Scientist: The target is a cyclic nucleotide-binding domain-containing protein from Chloroflexota, possibly just one domain of it: MDRIEVLRKSDVFHYLDDAELKEVDNMCTVEVIDAGTILFKQNRELEKLYVIQEGCVAIQLELGPTDRRQMQSAGALECVGWEATIPPFRAMTTAQALEKTTVLSFNGRALRNLYYTNPGLCCACAGGVAYVISQRLKAAFTQLMGVAHQY

The starting design is a 73-residue minibinder: DDYKVKKSKNGKKAELELKKVDGELILRLYLKFRYKGKTKEIEIELRFLDPFYAKLKEAVKDAGEVLKLVLEN

Structure prediction before any mutation:
């Protein structure tokens, strides 16, 4: 799938118009990530936001020194690392590639700075980030809190 | 306006709060739950710019409704 079409259809950027998409596309770098690679680690500073072009990334909570629980997975058109644009710029989860994964990579601080200079883009991205946050919160609630109907 | 959900059930506790403080939008999440026979706690706080307010409030309320159902009092 063409790079700009990945961005257009992504959960984080799908509200952007064509001019805004072109601006975001000019900022991104394509990266190929090997299976098993940690993209970012919980509670560490997070520098990059990623949109998955192809592959799969596990979204994991670190619950102890050797205890990680997969909460969700993210596949094509899905964003991980939105925290890179939001203070305190620290990862809330660990992201690990489950297979060879191609991502569109963005410097989070650069993207955040663009929000200040392009209000329309800021509004559109805010909608996308809010959607991703909602999905992550629902997964956490269901996975960690919601066992009343099952056990 | 501020939004807050606080629920407890069977040794689990969750707090989800979105509030405006000093011109910043603060999302706070606290979870207490059982995992592999141990009690675990997570606390997260994020600070957002004002342009995020409307969309984030809708998203947080949507997630809060799931929380209410999962920890039905």
């Amino acid at each position: 799938m063409d790079r700009i079409e990945v961005l257009r259809k992504s959960d984080v950027f799908h509200y952007l118009d064509d001019a805004e998409l072109k601006e975001v596309d000019n900022m991104c770098t394509v990266e190929v990530i090997d299976a098993g690679t940690i993209l970012f680690k919980q509670n560490r500073e997070l520098e990059k936001l990623y949109v998955i072009q192809e592959g799969c990334v596990a979204i994991q909570l670190e619950l102890g020194p050797t205890d990680r629980r997969q909460m969700q997975s993210a596949g094509a058109l899905e964003c991980v690392g939105w925290e890179a644009t939001i203070p305190p710029f620290r990862a809330m989860t660990t992201a690990q590639a489950l297979e060879k994964t191609t991502v569109l990579s963005f410097n989070g601080r650069a993207l955040r700075n663009l929000y200040y200079t392009n209000p329309g883009l800021c509004c559109a991205c805010a909608g996308g980030v809010a959607y991703v946050i909602s999905q992550r919160l629902k997964a956490a609630f269901t996975q960690l809190m919601g066992v009343a109907h099952q056990y | 306006d501020d939004y807050k959900v606080k629920k407890s059930k069977n040794g689990k506790k969750a707090e989800l709060e979105l509030k405006k403080v000093d011109g910043e939008l603060i999302l706070r999440l606290y979870l207490k739950f059982r995992y592999k026979g141990k009690t675990k706690e997570i606390e997260i706080e994020l600070r957002f710019l004002d342009p995020f307010y409307a969309k984030l409030k809708e998203a947080v309320k949507d997630a809060g409704e799931v929380l209410k159902l999962v920890l039905e009092n």

Where do the two meet?

Colleague: The binder lays its strands and a helix over a largely hydrophobic site. Its helix follows the target from C122 to G146, while its strands reach the target's L61 and L63, the stretch from W82 to M92, and F141 to M145. Two salt bridges join binder K36 to target D67 and binder D62 to target K138. All the structures and outcomes here come from computer predictions, and none is measured.

Scientist: Each round edits the best design so far, beginning with that one. What does F33I+E45D+L49I+L56F do?

Colleague: Predicted affinity decreases sharply, and the model cannot place the variant with confidence. Before the edits, binder F33 lies against the target's L63, L144 and M145, L49 against R112 and Y116, and L56 against I133, while E45 only grazes P88. Three hydrophobic contacts are reshaped at once, so no single edit can be blamed.

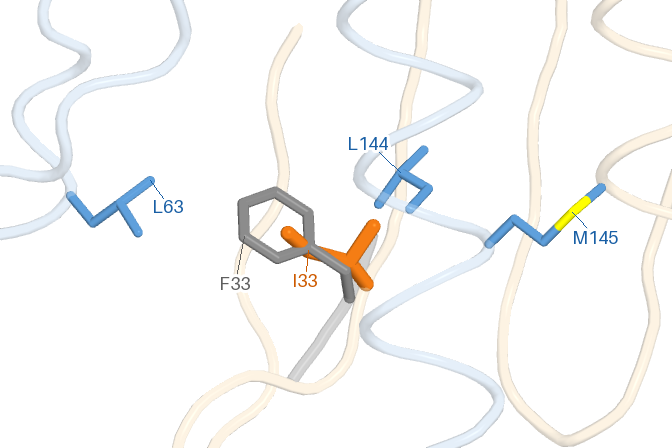
F33I is shown near the target's L63, L144 and M145, with the old side chain gray, the new one orange and target residues blue. These views use one predicted model apiece and draw its polar contacts as dashes; the discussion ignores those that don't recur across predictions.

Scientist: What about L16I?

Colleague: The design is less likely to bind, by the model. L16, on the binder's second strand, rests on target F141, and with isoleucine no reliable pose emerges. Isoleucine is the same size but branches closer to the backbone, so shape may matter here as well as hydrophobicity.

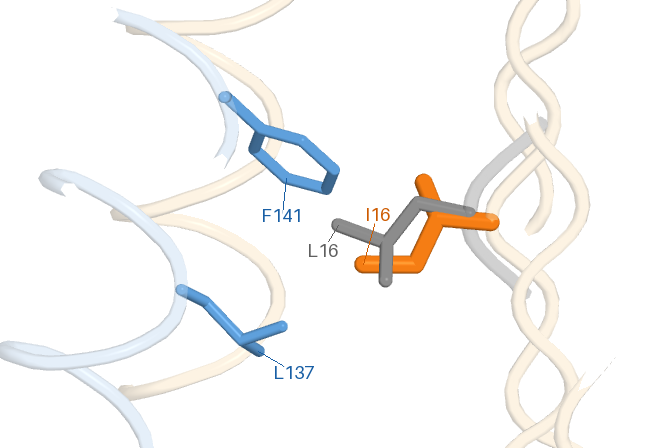
L16I is shown with the target's L137 and F141.

Scientist: And F52L, in the binder's helix?

Colleague: Predicted affinity decreases, and the placement becomes uncertain. F52 covers the target's A126 and V129. Small side chains like those leave room for a broad ring, and leucine probably fills that room less well.

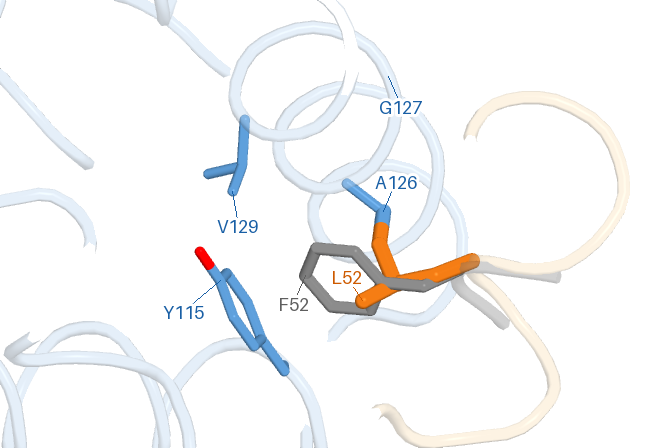
F52L appears beside the target's Y115, A126, G127 and V129.

Scientist: How does L46E fare?

Colleague: It is far less likely to bind, by the model, with no dependable pose. L46, on the fourth strand, sits among the target's W82, I86 and M92. Glutamate would probably have to shed water there and bury its charge among nonpolar groups, which is costly.

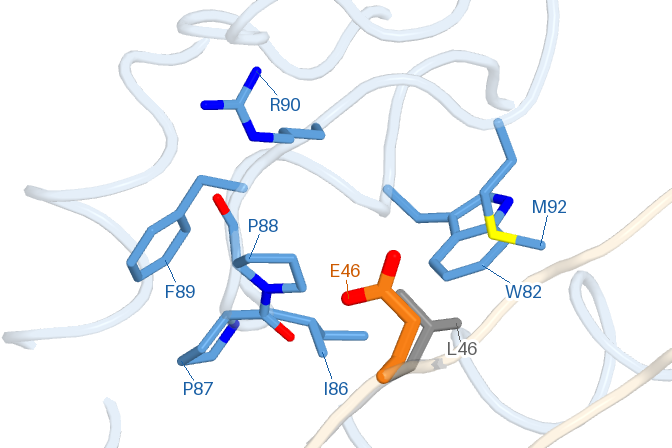
L46E is laid onto the earlier design's pose, near the target's W82, I86 and M92.

Scientist: What happens with F33V?

Colleague: There is a large decrease in predicted affinity, and no convincing complex forms. From the third strand, F33 spans the target's L63, L144 and M145, and valine is probably too short to do so. Isoleucine may have the same problem, though the first round doesn't isolate it.

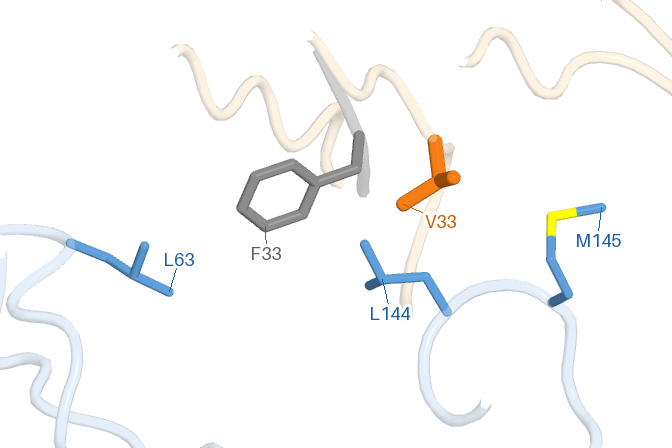
F33V is drawn with the target's L63, L144 and M145.

Scientist: F52H puts a different ring in the helix. What follows?

Colleague: Predicted affinity decreases steeply, further than with leucine, and the pose is unresolved. Histidine is smaller and much more polar than phenylalanine. Taken together, the two edits suggest that the target's A126 and V129 favor a partner that is both large and nonpolar.

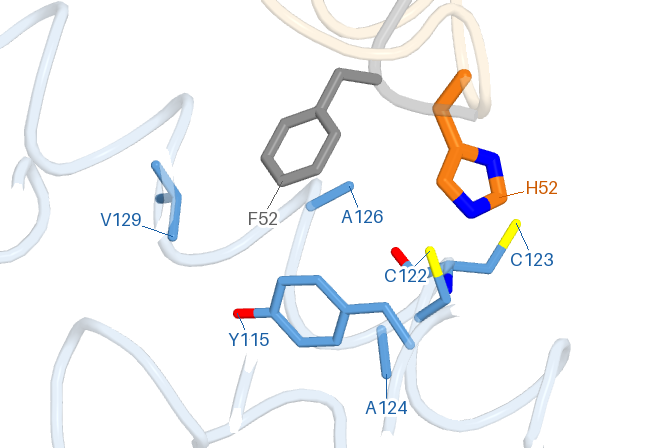
F52H is overlaid on the earlier design's pose, by the target's Y115, C122, A126 and V129.

Scientist: What about L31Y+L49F+F52Y+A59R?

Colleague: By the model, that variant is much less likely to bind, and it has no trustworthy placement. Binder L31 originally meets the target's F141 and M145, L49 meets R112 and Y116, F52 meets A126 and V129, and A59 sits close to A130. Every edit adds bulk, and three add polar groups. Crowding or buried polarity is plausible, but the effects can't be separated.

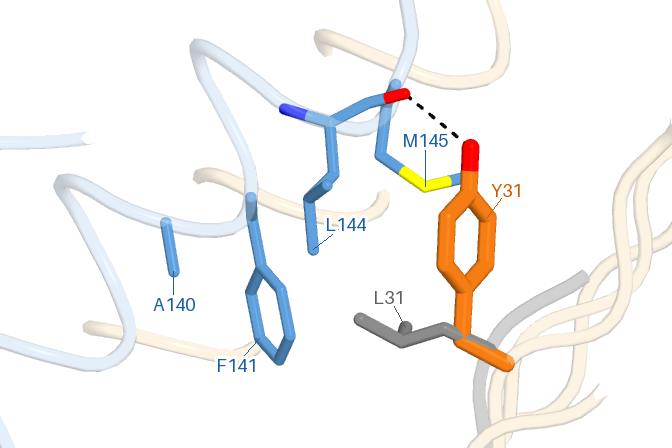
L31Y is shown with the target's A140, F141, L144 and M145.

Scientist: And L16G+K40I+L46E+D62Y?

Colleague: Predicted affinity decreases greatly, leaving the pose in doubt. L46E already causes a large drop alone. In addition, glycine removes the side chain resting on target F141, isoleucine replaces a lysine that hydrogen-bonds to the backbone of target L63, and tyrosine cannot form D62's salt bridge with target K138. What those three add to the loss is unknown.

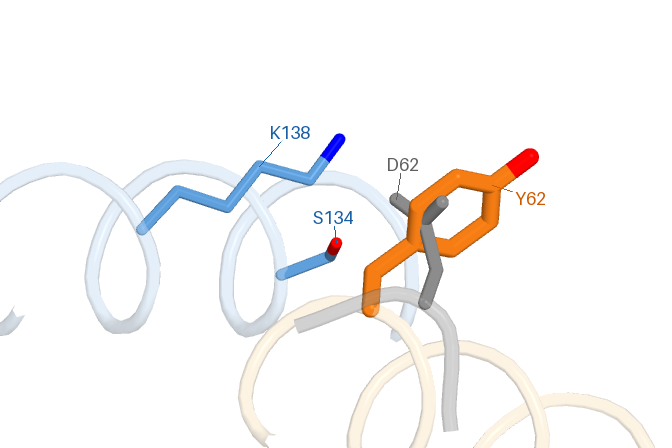
D62Y is placed on the earlier design's pose, next to the target's S134 and K138.

Scientist: What does I44F do?

Colleague: Predicted affinity increases, making this the best design so far. Position 44, on the fourth strand, touches target M92 both before and after. Aromatic rings pair well with methionine, which may help. Elsewhere, binder Y35 gains a hydrogen bond to target D67 and binder R47 settles against target P87, while binder K40 stops packing against target L63. Some of the benefit may therefore come from a small shift in how the strands sit.

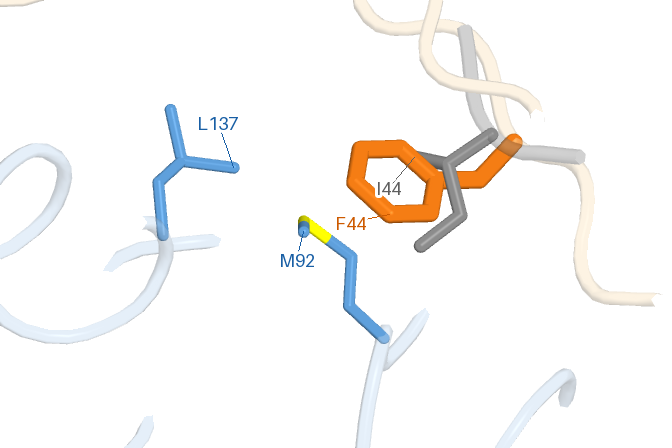
I44F appears with the target's M92 and L137.

Scientist: With F44 in place, how does E45N+F48W+F52K+A59G compare?

Colleague: It is far less likely to bind, by the model, which finds no secure pose. Beforehand, binder F48 lies on the target's I86 and I133, F52 on Y115, A126 and V129, and A59 on A130, with E45 just brushing P88. Lysine at 52 is a suspect, given the other edits there. But tryptophan could also crowd its neighbors, and glycine could loosen the helix.

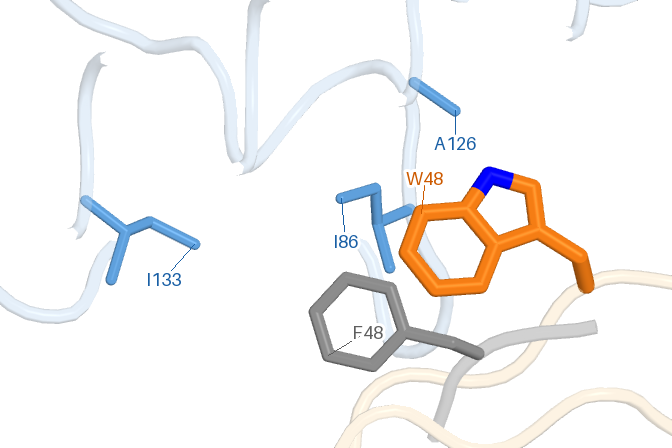
F48W is drawn beside the target's I86, A126 and I133.

Scientist: What about L16V+K40A+L46I+A59Y?

Colleague: Again predicted affinity decreases heavily, and the binder's position is uncertain. The two leucines, which touch target F141 and the W82 patch respectively, give way to side chains that branch near the backbone. Alanine lacks the amine that K40 can offer the backbone of target L63, and tyrosine needs far more room beside target A130. Any of these could contribute.

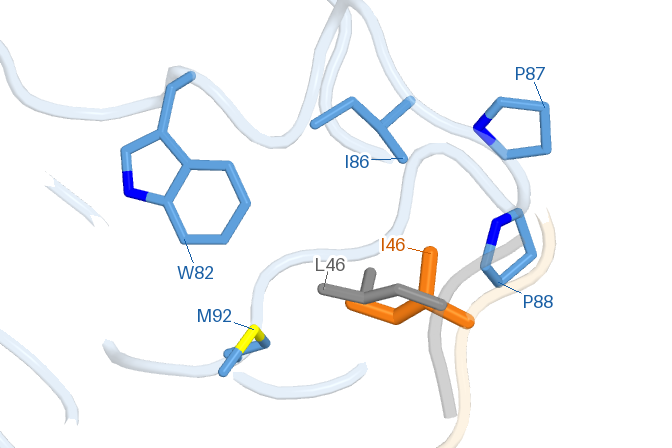
L46I is superimposed on the earlier design's pose, among the target's W82, I86, P88 and M92.

Scientist: And Y35Q by itself?

Colleague: The model makes it much less likely to bind and gives no reliable complex. Y35, on the third strand, lies against the target's L63, D67 and R69 and hydrogen-bonds to D67. Glutamine can donate a hydrogen bond too, so the missing feature may be the flat, rigid ring.

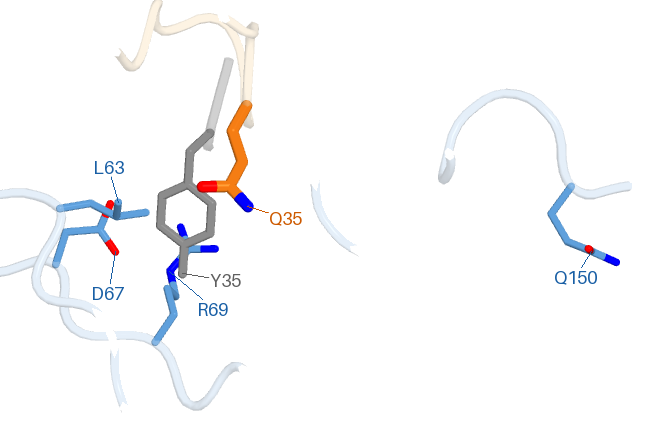
Y35Q is shown with the target's L63, D67, R69 and Q150.

Scientist: What does Y35K do at the same spot?

Colleague: It also brings a large decrease in predicted affinity, with no settled pose. Lysine could in principle pair with target D67, but it is flexible, offers L63 no flat face and would be near the positive R69. A complementary charge alone does not seem to replace the ring.

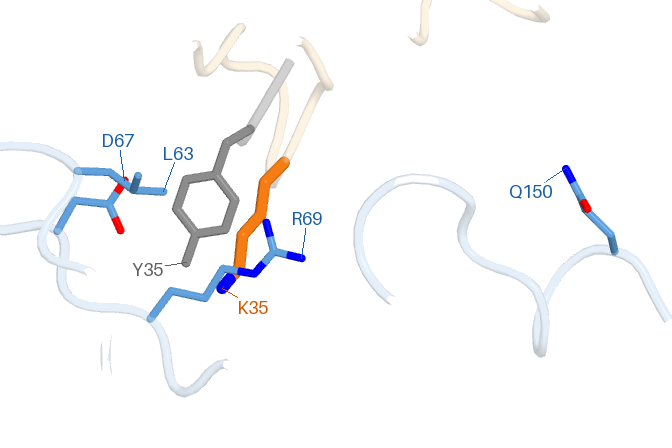
Y35K is shown near the target's L63, D67, R69 and Q150.

Scientist: How about L31K?

Colleague: Binding becomes far less likely, by the model, and the arrangement is uncertain. L31, also on the third strand, presses on the target's F141 and M145. Lysine would put a charge into that hydrophobic cluster, probably with nothing to balance it.

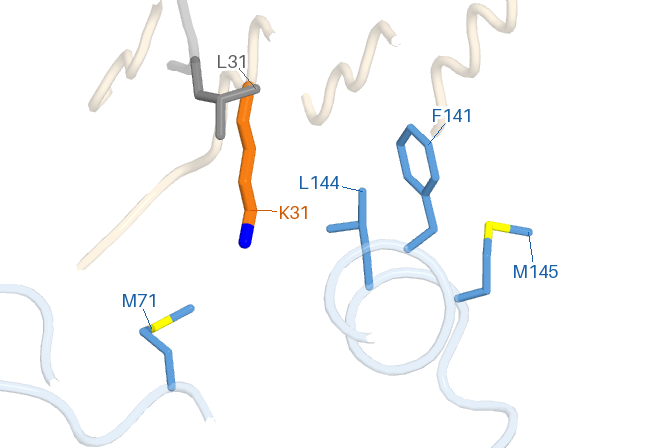
L31K is drawn with the target's M71, F141, L144 and M145.

Scientist: What happens with K55P?

Colleague: Predicted affinity increases greatly, and this becomes the best design so far. Position 55, early in the binder's helix, touches the target's A126 and G127 with either side chain. Nearby, binder L49 gains contact with target Y115 and binder P51 with target C123, while farther off binder Y35 loses target R69. Proline often disrupts helices, but here its compact, uncharged ring may suit the flat alanine and glycine surface and let the helix seat more closely.

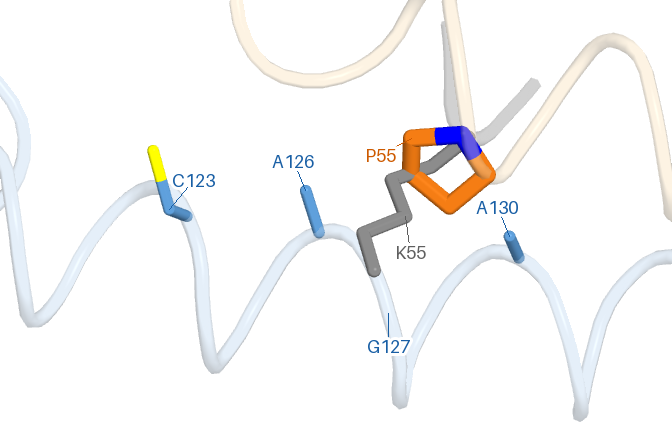
K55P appears with the target's C123, A126, G127 and A130.

Scientist: On top of F44 and P55, what does R34P+Y35H+I42L+L46F give?

Colleague: A design more likely to bind, by the model, so all four edits carry forward. Binder L46 touches the target's W82 and I86 at this stage, and F46 keeps both while adding E83, P88 and M92. H35 loses tyrosine's contact with target Y151 but retains L63 and D67, including the hydrogen bond, which fits the idea that a ring is useful there. L42 meets target L61 just as isoleucine does. R34 only skims target Y151, and P34 has no lasting contact.

Elsewhere, binder A14 gains target M145, F44 gains Q42 and F48 gains W82. The wider reach of F46 is an attractive explanation, but none of the four edits is isolated.

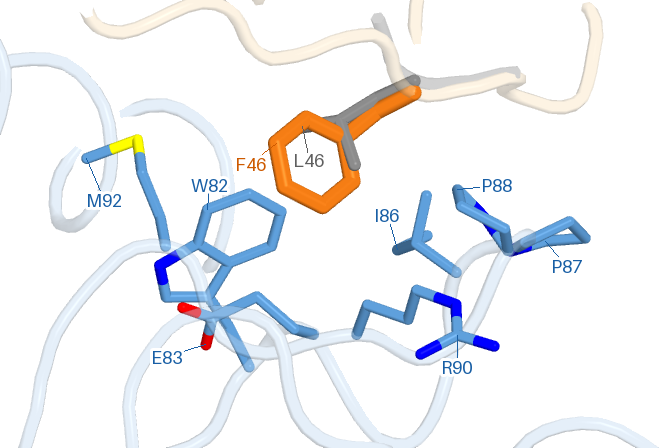
L46F is shown among the target's W82, E83, I86, P88 and M92.

Scientist: What about A14G?

Colleague: Predicted affinity is essentially unchanged, and A14 stays. Its methyl group, on the second strand, touches target M145, whereas glycine hardly reaches it. That contact seems dispensable, perhaps because several other binder residues surround M145.

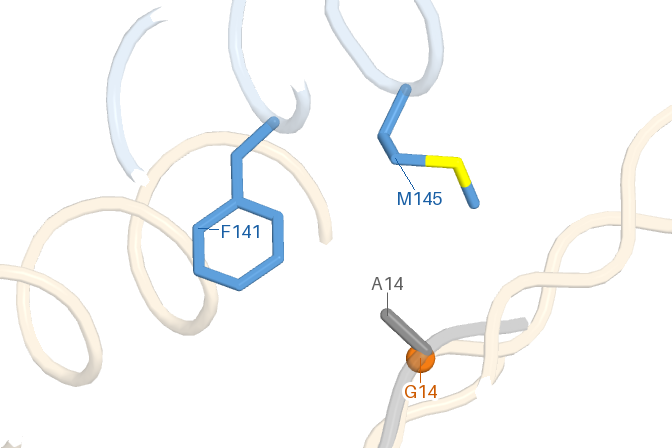
A14G is drawn near the target's F141 and M145.

Scientist: And L49P?

Colleague: It is about as likely to bind as before, by the model, so L49 is kept. In the loop leading into the helix, leucine touches the target's Y115 and Y116. Proline keeps only Y116, while binder F52 picks up target C122, so the loss and gain may offset each other.

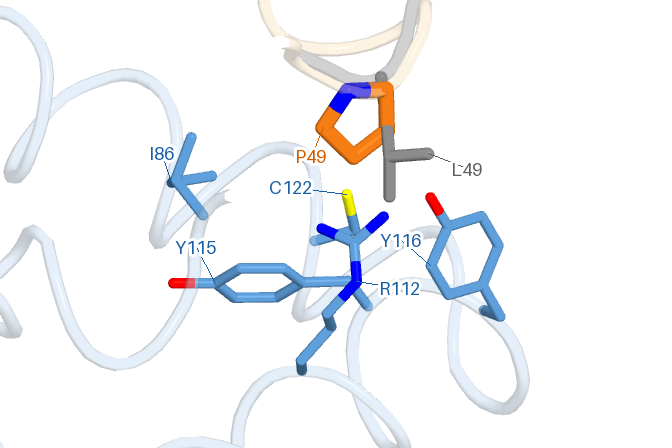
L49P appears with the target's R112, Y115, Y116 and C122.

Scientist: What does V5L do?

Colleague: Predicted affinity holds roughly level, and the edit is not kept. Neither side chain on the first strand makes a steady contact with the target. Binder A14 loses its touch on target M145, which again seems to matter little.

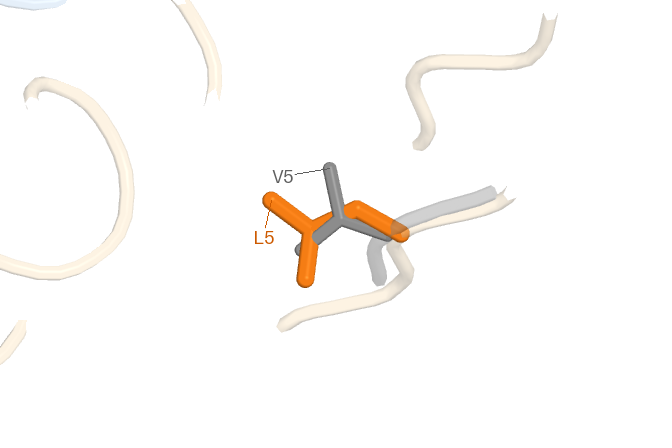
V5L is shown with no target residue close enough to draw.

Scientist: So which design is best overall, and what does this target want from a binder?

Colleague: The best carries R34P+Y35H+I42L+I44F+L46F+K55P. It has a confidently modelled interface and is far more likely to bind than the start, by the model. Its sequence is: DDYKVKKSKNGKKAELELKKVDGELILRLYLKFPHKGKTKELEFEFRFLDPFYAPLKEAVKDAGEVLKLVLEN

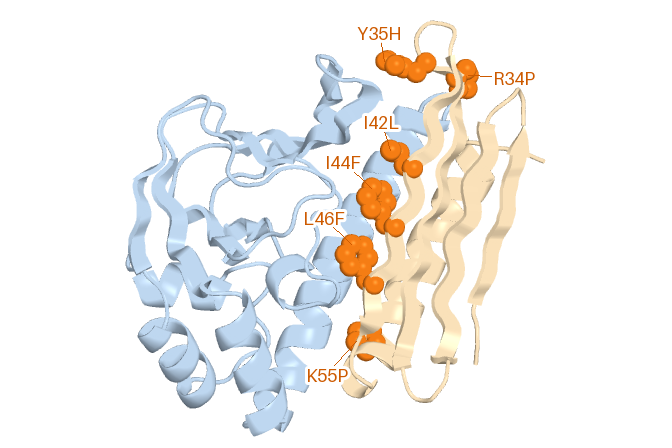
The whole final complex shows the target in pale blue and the binder in pale orange, with side chains that differ from the start as orange spheres.

Colleague: The predictions favor closely fitted hydrophobic side chains across the site. Around the target's F141 to M145, they favor leucine at binder positions 16 and 31 and phenylalanine at 33. Across the target's W82 to M92, they favor phenylalanines at 44, 46 and 48, though only the gain at 44 is isolated. Against the target's A126 to A130, they favor a large nonpolar ring at 52 and a compact proline at 55.

At binder position 35, they favor a ring that can hydrogen-bond to target D67, either tyrosine or histidine. The salt bridges from binder K36 and D62 persist, although neither is tested alone, and positions 5, 14 and 49 tolerate the modest single edits tried.

The things to avoid, by these predictions, are charge at 31 or 46, smaller or more polar side chains at 52, flexible polar ones at 35, and branching near the backbone at 16 or 33.